User: The target is a DUF4166 domain-containing protein from Alphaproteobacteria: MNLPLFRRLLGQDIEALAPTLRQAHDATETQRWTGTAVVTRSRNPIAILLCLMLKLPAPGTNIPVTVVFERRRDGERWRRTFAGRSYHSDFISKSGLIVERMGPTTNIFCLSIKEGKLCFSLIGFRFLGIPLPAWLRPRCPAIEREEAGRFVFDVPVSIPWLGFVIRYTGSMELIDD
The starting design is a 78-residue minibinder: MKSLADQFVETLEKYKGSSILGGFKAVVLYALIVASDGSDGYSQDYLDDLYDDYFDNFFDNNFDDLDDDVDDIAREYR

Here is the predicted structure of the unmutated complex.
Amino acid sequence: MNLPLFRRLLGQDIEALAPTLRQAHDATETQRWTGTAVVTRSRNPIAILLCLMLKLPAPGTNIPVTVVFERRRDGERWRRTFAGRSYHSDFISKSGLIVERMGPTTNIFCLSIKEGKLCFSLIGFRFLGIPLPAWLRPRCPAIEREEAGRFVFDVPVSIPWLGFVIRYTGSMELIDD
Amino acid sequence: MKSLADQFVETLEKYKGSSILGGFKAVVLYALIVASDGSDGYSQDYLDDLYDDYFDNFFDNNFDDLDDDVDDIAREYR
């Protein structure tokens, strides 16, 4: 009932996550993580427009990042801030999958754990509530891992008919009050 | 002629998350504002908050068949 979202979804498998990842995903309190990121983005105007529609970060190095994990009874809100610009995602679980609502999109992920890493695979996608078929769906094989006690994220995004769109990678650490 | 930011705010106030058409206009106007640094007399933070609020309301209004779709996807996934 009060189990964290990722604990409810992964069950005992969450214990196979690297300690820093489990610290983030197997907690019941609101947490703030901060660090830096590197963002690379396609120069294709269509890709740029899509990134702007979704409030995805502008390209750069040493971009300040903050992620706040807000725990809810039925899921989590992740409030992400890149270089002072903020957006949030709302996560719930359904049928063993993660459902993320972010801006105009709904992203359906399958999760797996490999060598302590959390791997996301995008297997369903809606834009403005309209489901898109696989040939129009973005690809987003995101990975979370631990490096030197820090939470590392790597999020590459591509679209089959367009190619590479954006990749953002970074590392962050938990902030104590 | 109204600025992009004025059109954006008017669109969000008119539809309030209730329609796909409003969502489509909001997405396009928002992207154009950011691309042109065209927030006009509004702070970008304010426009960002309105954008986020629109889609929070949008999802609340428009997700009556998602549960079945997710179940179908889960059954087909390997």
Where do they meet?

Advisor: The binder's second helix rests on a hydrophobic target patch around Leu52, Met53 and Leu128. Its long third helix crosses the target's strands, passing Arg85, Arg101, Arg126 and Lys94 and the loop at Gly103 and Pro104. These structures and all the binding outcomes are computed estimates, and none has been measured.

User: Binder Phe24 packs against target Leu128, and binder Leu66 against target Thr106 and Arg126. Is the F24E, L66F mutant an improvement on the starting design?

Advisor: No, it is predicted to be on par. Glu24 still touches Leu128, and Phe66 adds target Val99, but binder Asp65 loses its salt bridge to Arg126. The gain and loss may offset each other. The starting design remains the current lead.

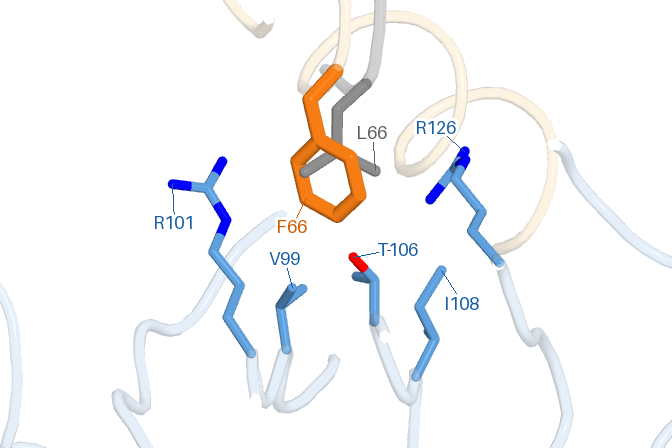
L66F is shown by target Val99, Thr106 and Arg126, with the old side chain gray, the new one orange and target residues blue. Each close-up shows one of several predicted models, with close polar atoms joined by dashes; a bond that most other predictions lack is treated as absent in the text.

User: What happens to binding with F58W and D67P? Phe58 lies against target Leu128, and Asp67 against target Lys94.

Advisor: It likely stays put. The larger Trp58 finds no partner beyond Leu128. Pro67 makes a backbone hydrogen bond to Lys94, while binder residues 59, 65 and 66 lose contacts. Neither mutation is kept.

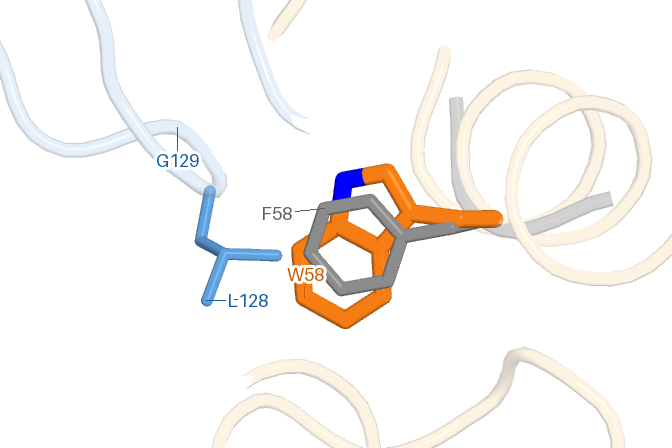
F58W is shown beside target Leu128 and Gly129.

User: Binder Tyr30 rests on target Lys55 and hydrogen-bonds to target Arg85, while Asp65 pairs with target Arg126. If the current lead acquires Y30F and D65Q, which way does binding move?

Advisor: Probably nowhere. Phe30 keeps the packing but lacks the hydroxyl for the hydrogen bond, and Gln65 has no lasting partner. Both polar links seem dispensable, perhaps because water competes for them.

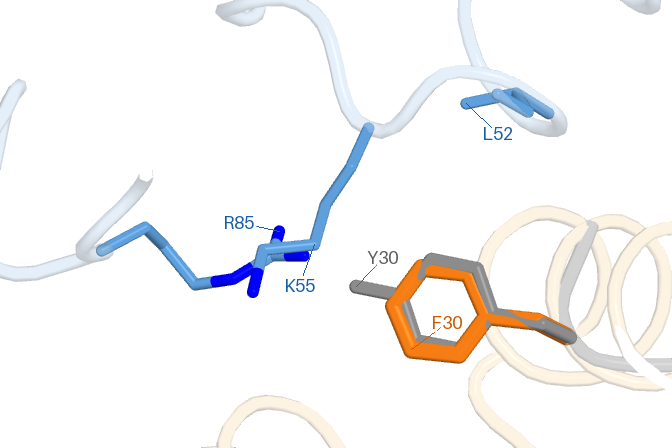
Y30F appears with target Leu52, Lys55 and Arg85.

User: Would D56S with F63Q strengthen the grip? Asp56 bonds to target Arg77 and His88 but sits near the like-charged Asp90. Phe63 lies on target Arg101 and Thr106.

Advisor: No, predicted binding stays roughly where it was. Ser56 makes no stable contact, and Gln63 hydrogen-bonds to Arg101. Removing the aspartate sheds a repulsion along with its attractions, which may make for an even trade.

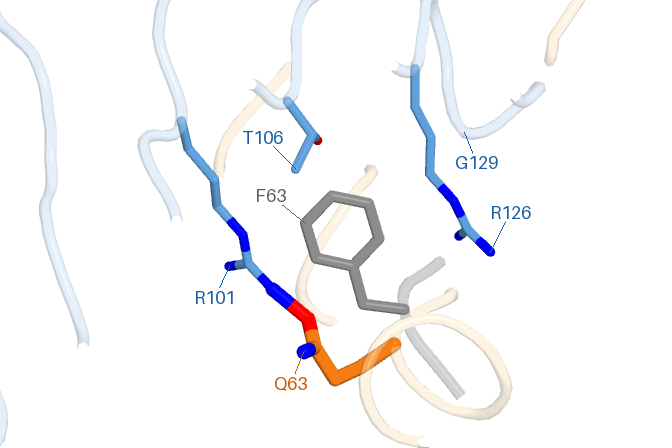
F63Q is drawn near target Arg101, Thr106 and Arg126.

User: Phe59 covers target Arg101, Pro104 and Thr105, and Leu66 touches target Thr106 and Arg126. Is the F59Q, L66N mutant an improvement?

Advisor: Yes, it is a predicted improvement and becomes the current lead. Gln59 stays against Arg101 and hydrogen-bonds to Thr106 and the backbone of target Gly103 and Thr105. Asn66 hydrogen-bonds to Arg126, though Asp65 loses its salt bridge there. Amides can both donate and accept hydrogen bonds, so they plausibly satisfy polar groups that the hydrophobic residues only covered. The two mutations arrive together, so neither gets sole credit.

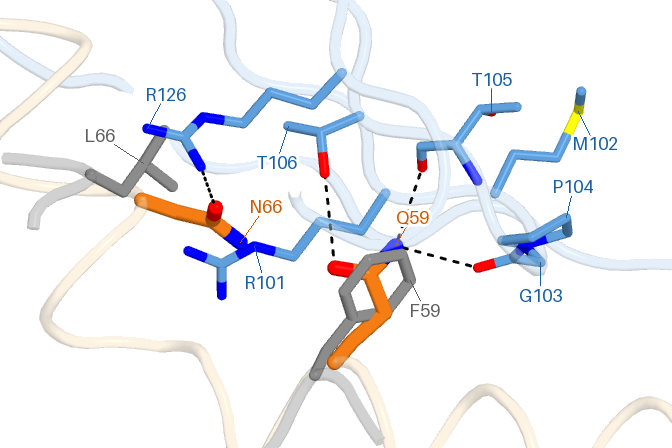
F59Q and L66N are shown with target Arg101, Gly103, Thr105, Thr106 and Arg126.

User: Binder Tyr51 hydrogen-bonds to the target's Met53 backbone and touches Lys55 and Pro104. Tyr77 sits on target Cys110 and Ile123. What happens with Y51W and Y77F?

Advisor: Binding likely holds steady. Trp51 gives up the hydrogen bond but spreads onto target Leu54 and Gly103, a seemingly even exchange. Phe77 keeps both contacts, suggesting that the ring does the work there. The current lead is unchanged.

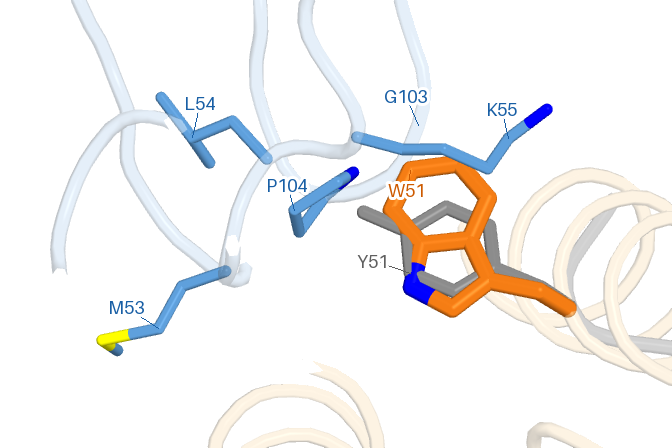
Y51W is shown among target Met53, Leu54, Lys55, Gly103 and Pro104.

User: Suppose the current lead takes Y30F and I73L. Tyr30 still meets target Lys55 and Arg85, and Ile73 touches target Ile123. Which way does binding go?

Advisor: It most likely stays flat. Phe30 again loses the bond to Arg85, while Leu73 reaches target Ile108 as well as Ile123. Either aliphatic shape appears to suit this hydrophobic spot.

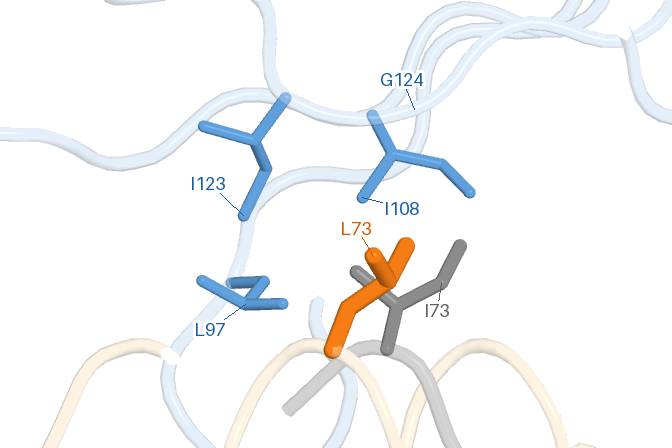
I73L appears beside target Leu97, Ile108 and Ile123.

User: Would I73L together with N66Q tighten the grip? Ile73 starts on target Ile123, and Asn66 hydrogen-bonds to target Arg126.

Advisor: No, the modelled grip is about the same. The longer Gln66 hydrogen-bonds to target Arg101 and Thr106 and leans on Arg126, while Leu73 trades Ile123 for Ile108. With several polar partners nearby, position 66 can apparently use either amide.

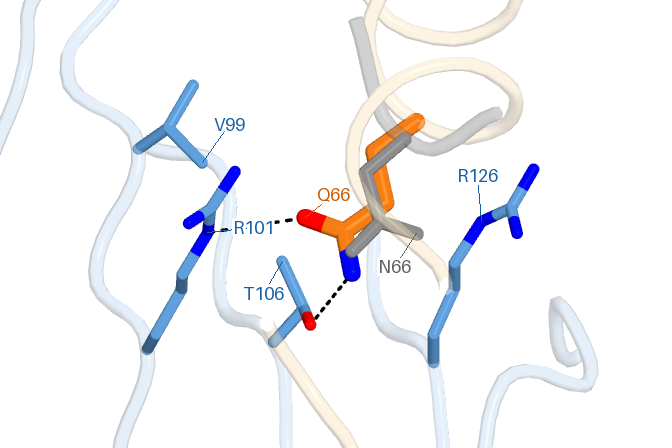
N66Q is drawn with target Val99, Arg101, Thr106 and Arg126.

User: Gln59 bonds to target Gly103, Thr105 and Thr106, and Asp69 forms a salt bridge with target Arg126. Does the Q59D, D69Y mutant improve on the current lead?

Advisor: No, the two are predicted to be level. Asp59, shorter and unable to donate a side-chain hydrogen bond, loses its hold on the target. Tyr69 lies against target Gly124, Arg126 and Pro131 and hydrogen-bonds to the Phe125 backbone, while Asn66 lets go of Arg126. A gain at 69 could be masking a loss at 59. Neither mutation carries forward.

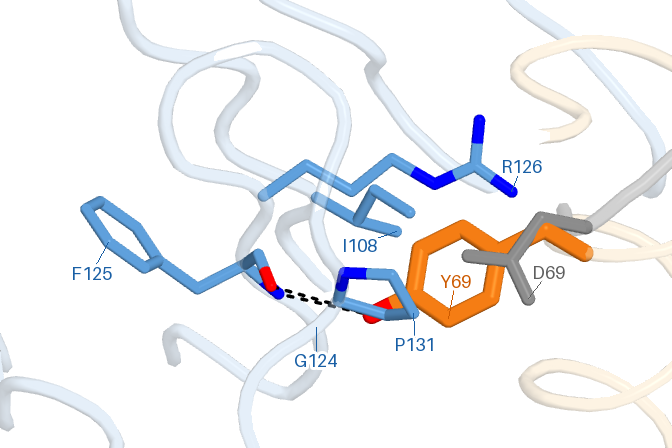
D69Y is shown with target Gly124, Phe125, Arg126 and Pro131.

User: What happens with V27L and N66D? Val27 nestles against target Met53 and Pro104, and Asn66 bonds to target Arg126.

Advisor: Binding likely stays where it is. Leu27 extends to target Phe127 and Leu128, and Asp66 forms salt bridges with Arg101 and Arg126. Binder Tyr51 slips off Pro104, but the contacts don't really explain why the additions bring no gain.

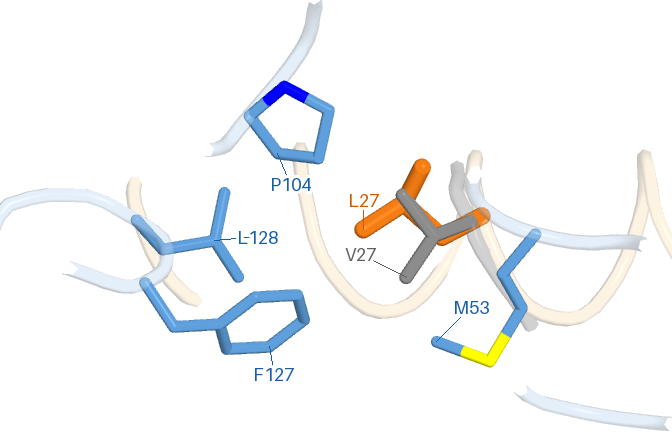
V27L appears among target Met53, Pro104, Phe127 and Leu128.

User: Binder Gly23 only grazes target Leu128, while Phe55 covers that residue plus target Gly103 and Pro104. If the current lead gains G23A and F55L, where does binding move?

Advisor: Probably neither up nor down. Ala23 now rests on Leu128, while Leu55 retains only Gly103 and Pro104. The new methyl group may replace some of the cover that the ring provided.

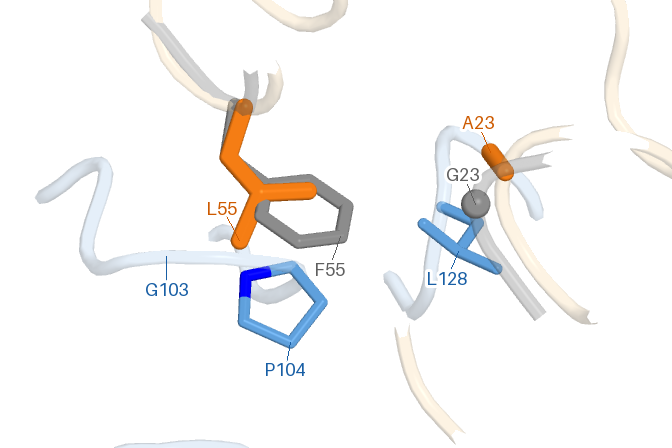
F55L and G23A are drawn beside target Gly103, Pro104 and Leu128.

User: Would D71E with I73K strengthen binding? Asp71 pairs with target Lys94 and hydrogen-bonds to Ser95, and Ile73 touches target Ile123.

Advisor: No, little change is expected. Glu71 loses both bonds and just brushes Ser95. Lys73 keeps its contact with Ile123 and hydrogen-bonds to that residue's backbone, but brings a positive charge near target Arg137. Its long carbon chain may stand in for isoleucine.

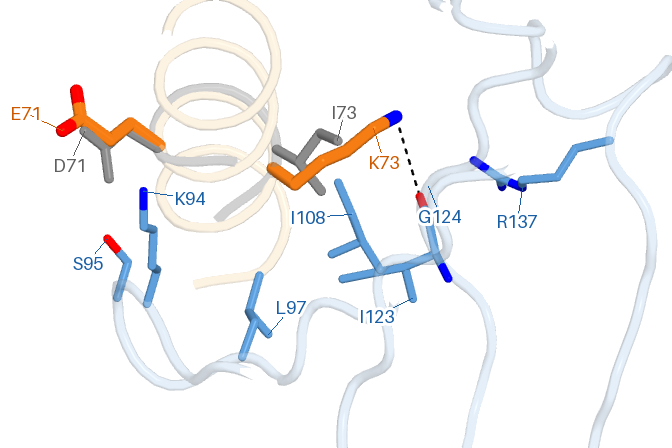
I73K and D71E are shown with target Lys94, Ser95, Ile123 and Arg137.

User: Phe24 sits on target Leu128, and Val27 on target Met53 and Pro104. Is the F24L, V27L mutant an improvement?

Advisor: No, it is predicted to match the current lead. Leu24 keeps Leu128, as glutamate did, so that position seems undemanding. Leu27 again reaches target Phe127 and Leu128 while binder Tyr51 again leaves Pro104, so the packing may simply be redistributed.

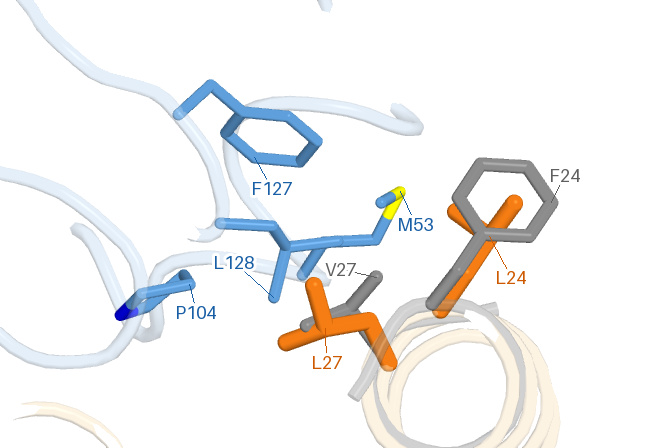
V27L and F24L appear with target Met53, Pro104, Phe127 and Leu128.

User: What happens with Y51W and D52L? Tyr51 meets the target's Met53 backbone, Lys55 and Pro104. Asp52 forms a salt bridge with Lys55 and touches target His88.

Advisor: Binding likely stays put. Trp51 again swaps its hydrogen bond for broader packing, and Leu52 keeps His88 without the salt bridge. That charge pair appears replaceable, at least alongside the tryptophan.

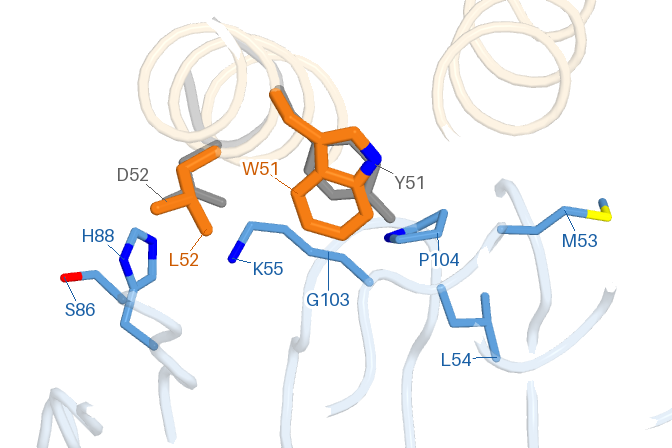
Y51W and D52L are shown near target Leu54, Lys55, His88 and Pro104.

User: Binder Ile20 rests on target Leu128, and Asp69 pairs with target Arg126. If the current lead acquires I20P and D69Y, which way does binding move?

Advisor: Upward, most likely, and this mutant becomes the current lead. Pro20 hardly reaches Leu128. Tyr69 fits against target Ile108, Gly124, Phe125, Arg126 and Pro131 and hydrogen-bonds to the Phe125 backbone. Binder Asn66 also gains a bond to Thr106, and Asp67 a salt bridge to Lys94.

The tyrosine plausibly helps by filling a surface that aspartate left open. Its earlier flat result came with the loss of Gln59, which fits that reading. Still, neither mutation appears alone, so proline may contribute too.

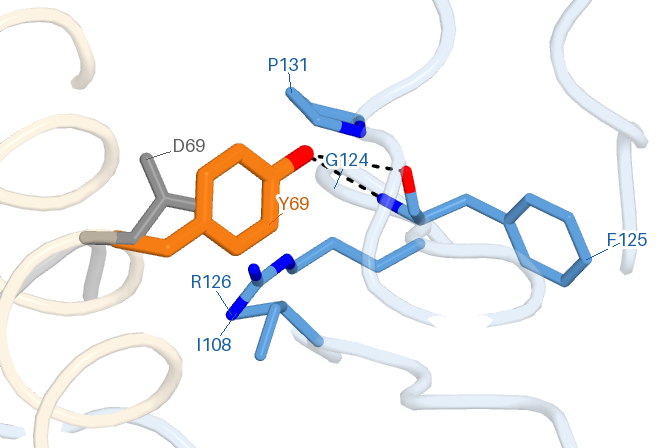
D69Y is drawn among target Ile108, Gly124, Phe125, Arg126 and Pro131.

User: Would A35K with D71E strengthen the grip? Ala35 skims target Leu52, and Asp71 forms a salt bridge with target Lys94.

Advisor: No, predicted binding stays about the same. Lys35 remains at the fringe of Leu52, and Glu71 keeps the salt bridge and adds some packing on Lys94. Either acid seems to serve, and neither mutation is kept.

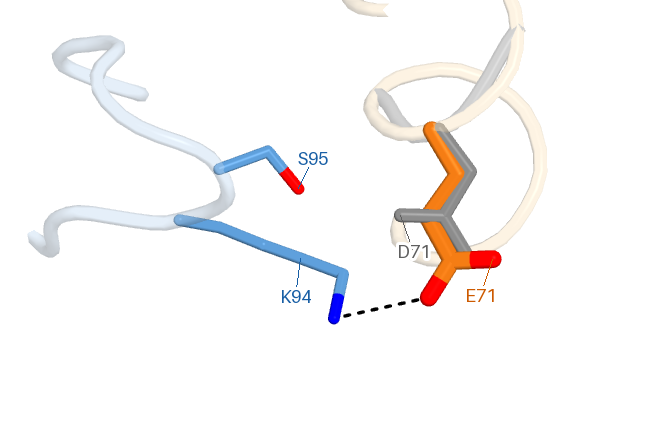
D71E is shown beside target Lys94 and Ser95.

User: Which design is best overall?

Advisor: The one carrying I20P, F59Q, L66N and D69Y. It is predicted to bind far better than the starting design, with a confidently modelled interface.
Its sequence is: MKSLADQFVETLEKYKGSSPLGGFKAVVLYALIVASDGSDGYSQDYLDDLYDDYFDNFQDNNFDDNDDYVDDIAREYR

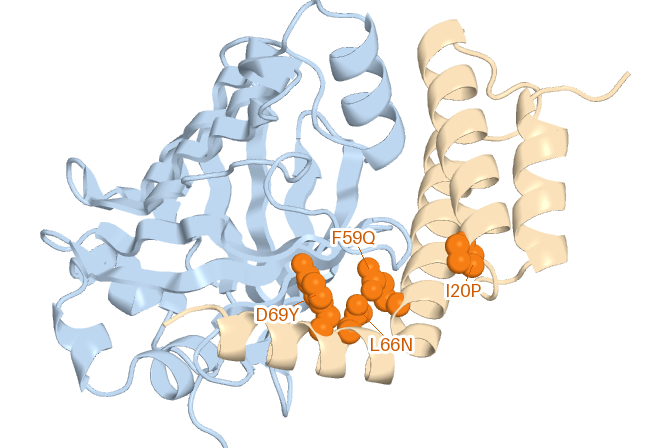
The whole final complex is shown with the target pale blue, the binder pale orange and the side chains that differ from the start as orange spheres.

User: What does this target want from a binder?

Advisor: The predictions favor polar side chains at binder positions 59 and 66, facing the target's Gly103 to Thr106 backbone and neighboring arginines. Glutamine makes a network of bonds at 59, while asparagine, glutamine and aspartate all appear workable at 66. They also favor tyrosine at 69, combining broad packing with a bond to the target's Phe125 backbone. All these preferences come from paired mutations.

Around that center, hydrophobic binder residues at 27, 31, 34, 55 and 58 cover the target's Leu52, Met53, Pro104 and Leu128, while 73 and 77 cover Ile123. Binder acids meet the target's lysines and arginines, though several of those salt bridges seem expendable.

The predictions argue against covering the polar center with purely hydrophobic residues at 59 and 66, or shortening 59 to aspartate, which loses its contacts. Extra bulk at 27, 51 or 58 brings no predicted gain in the pairs tried.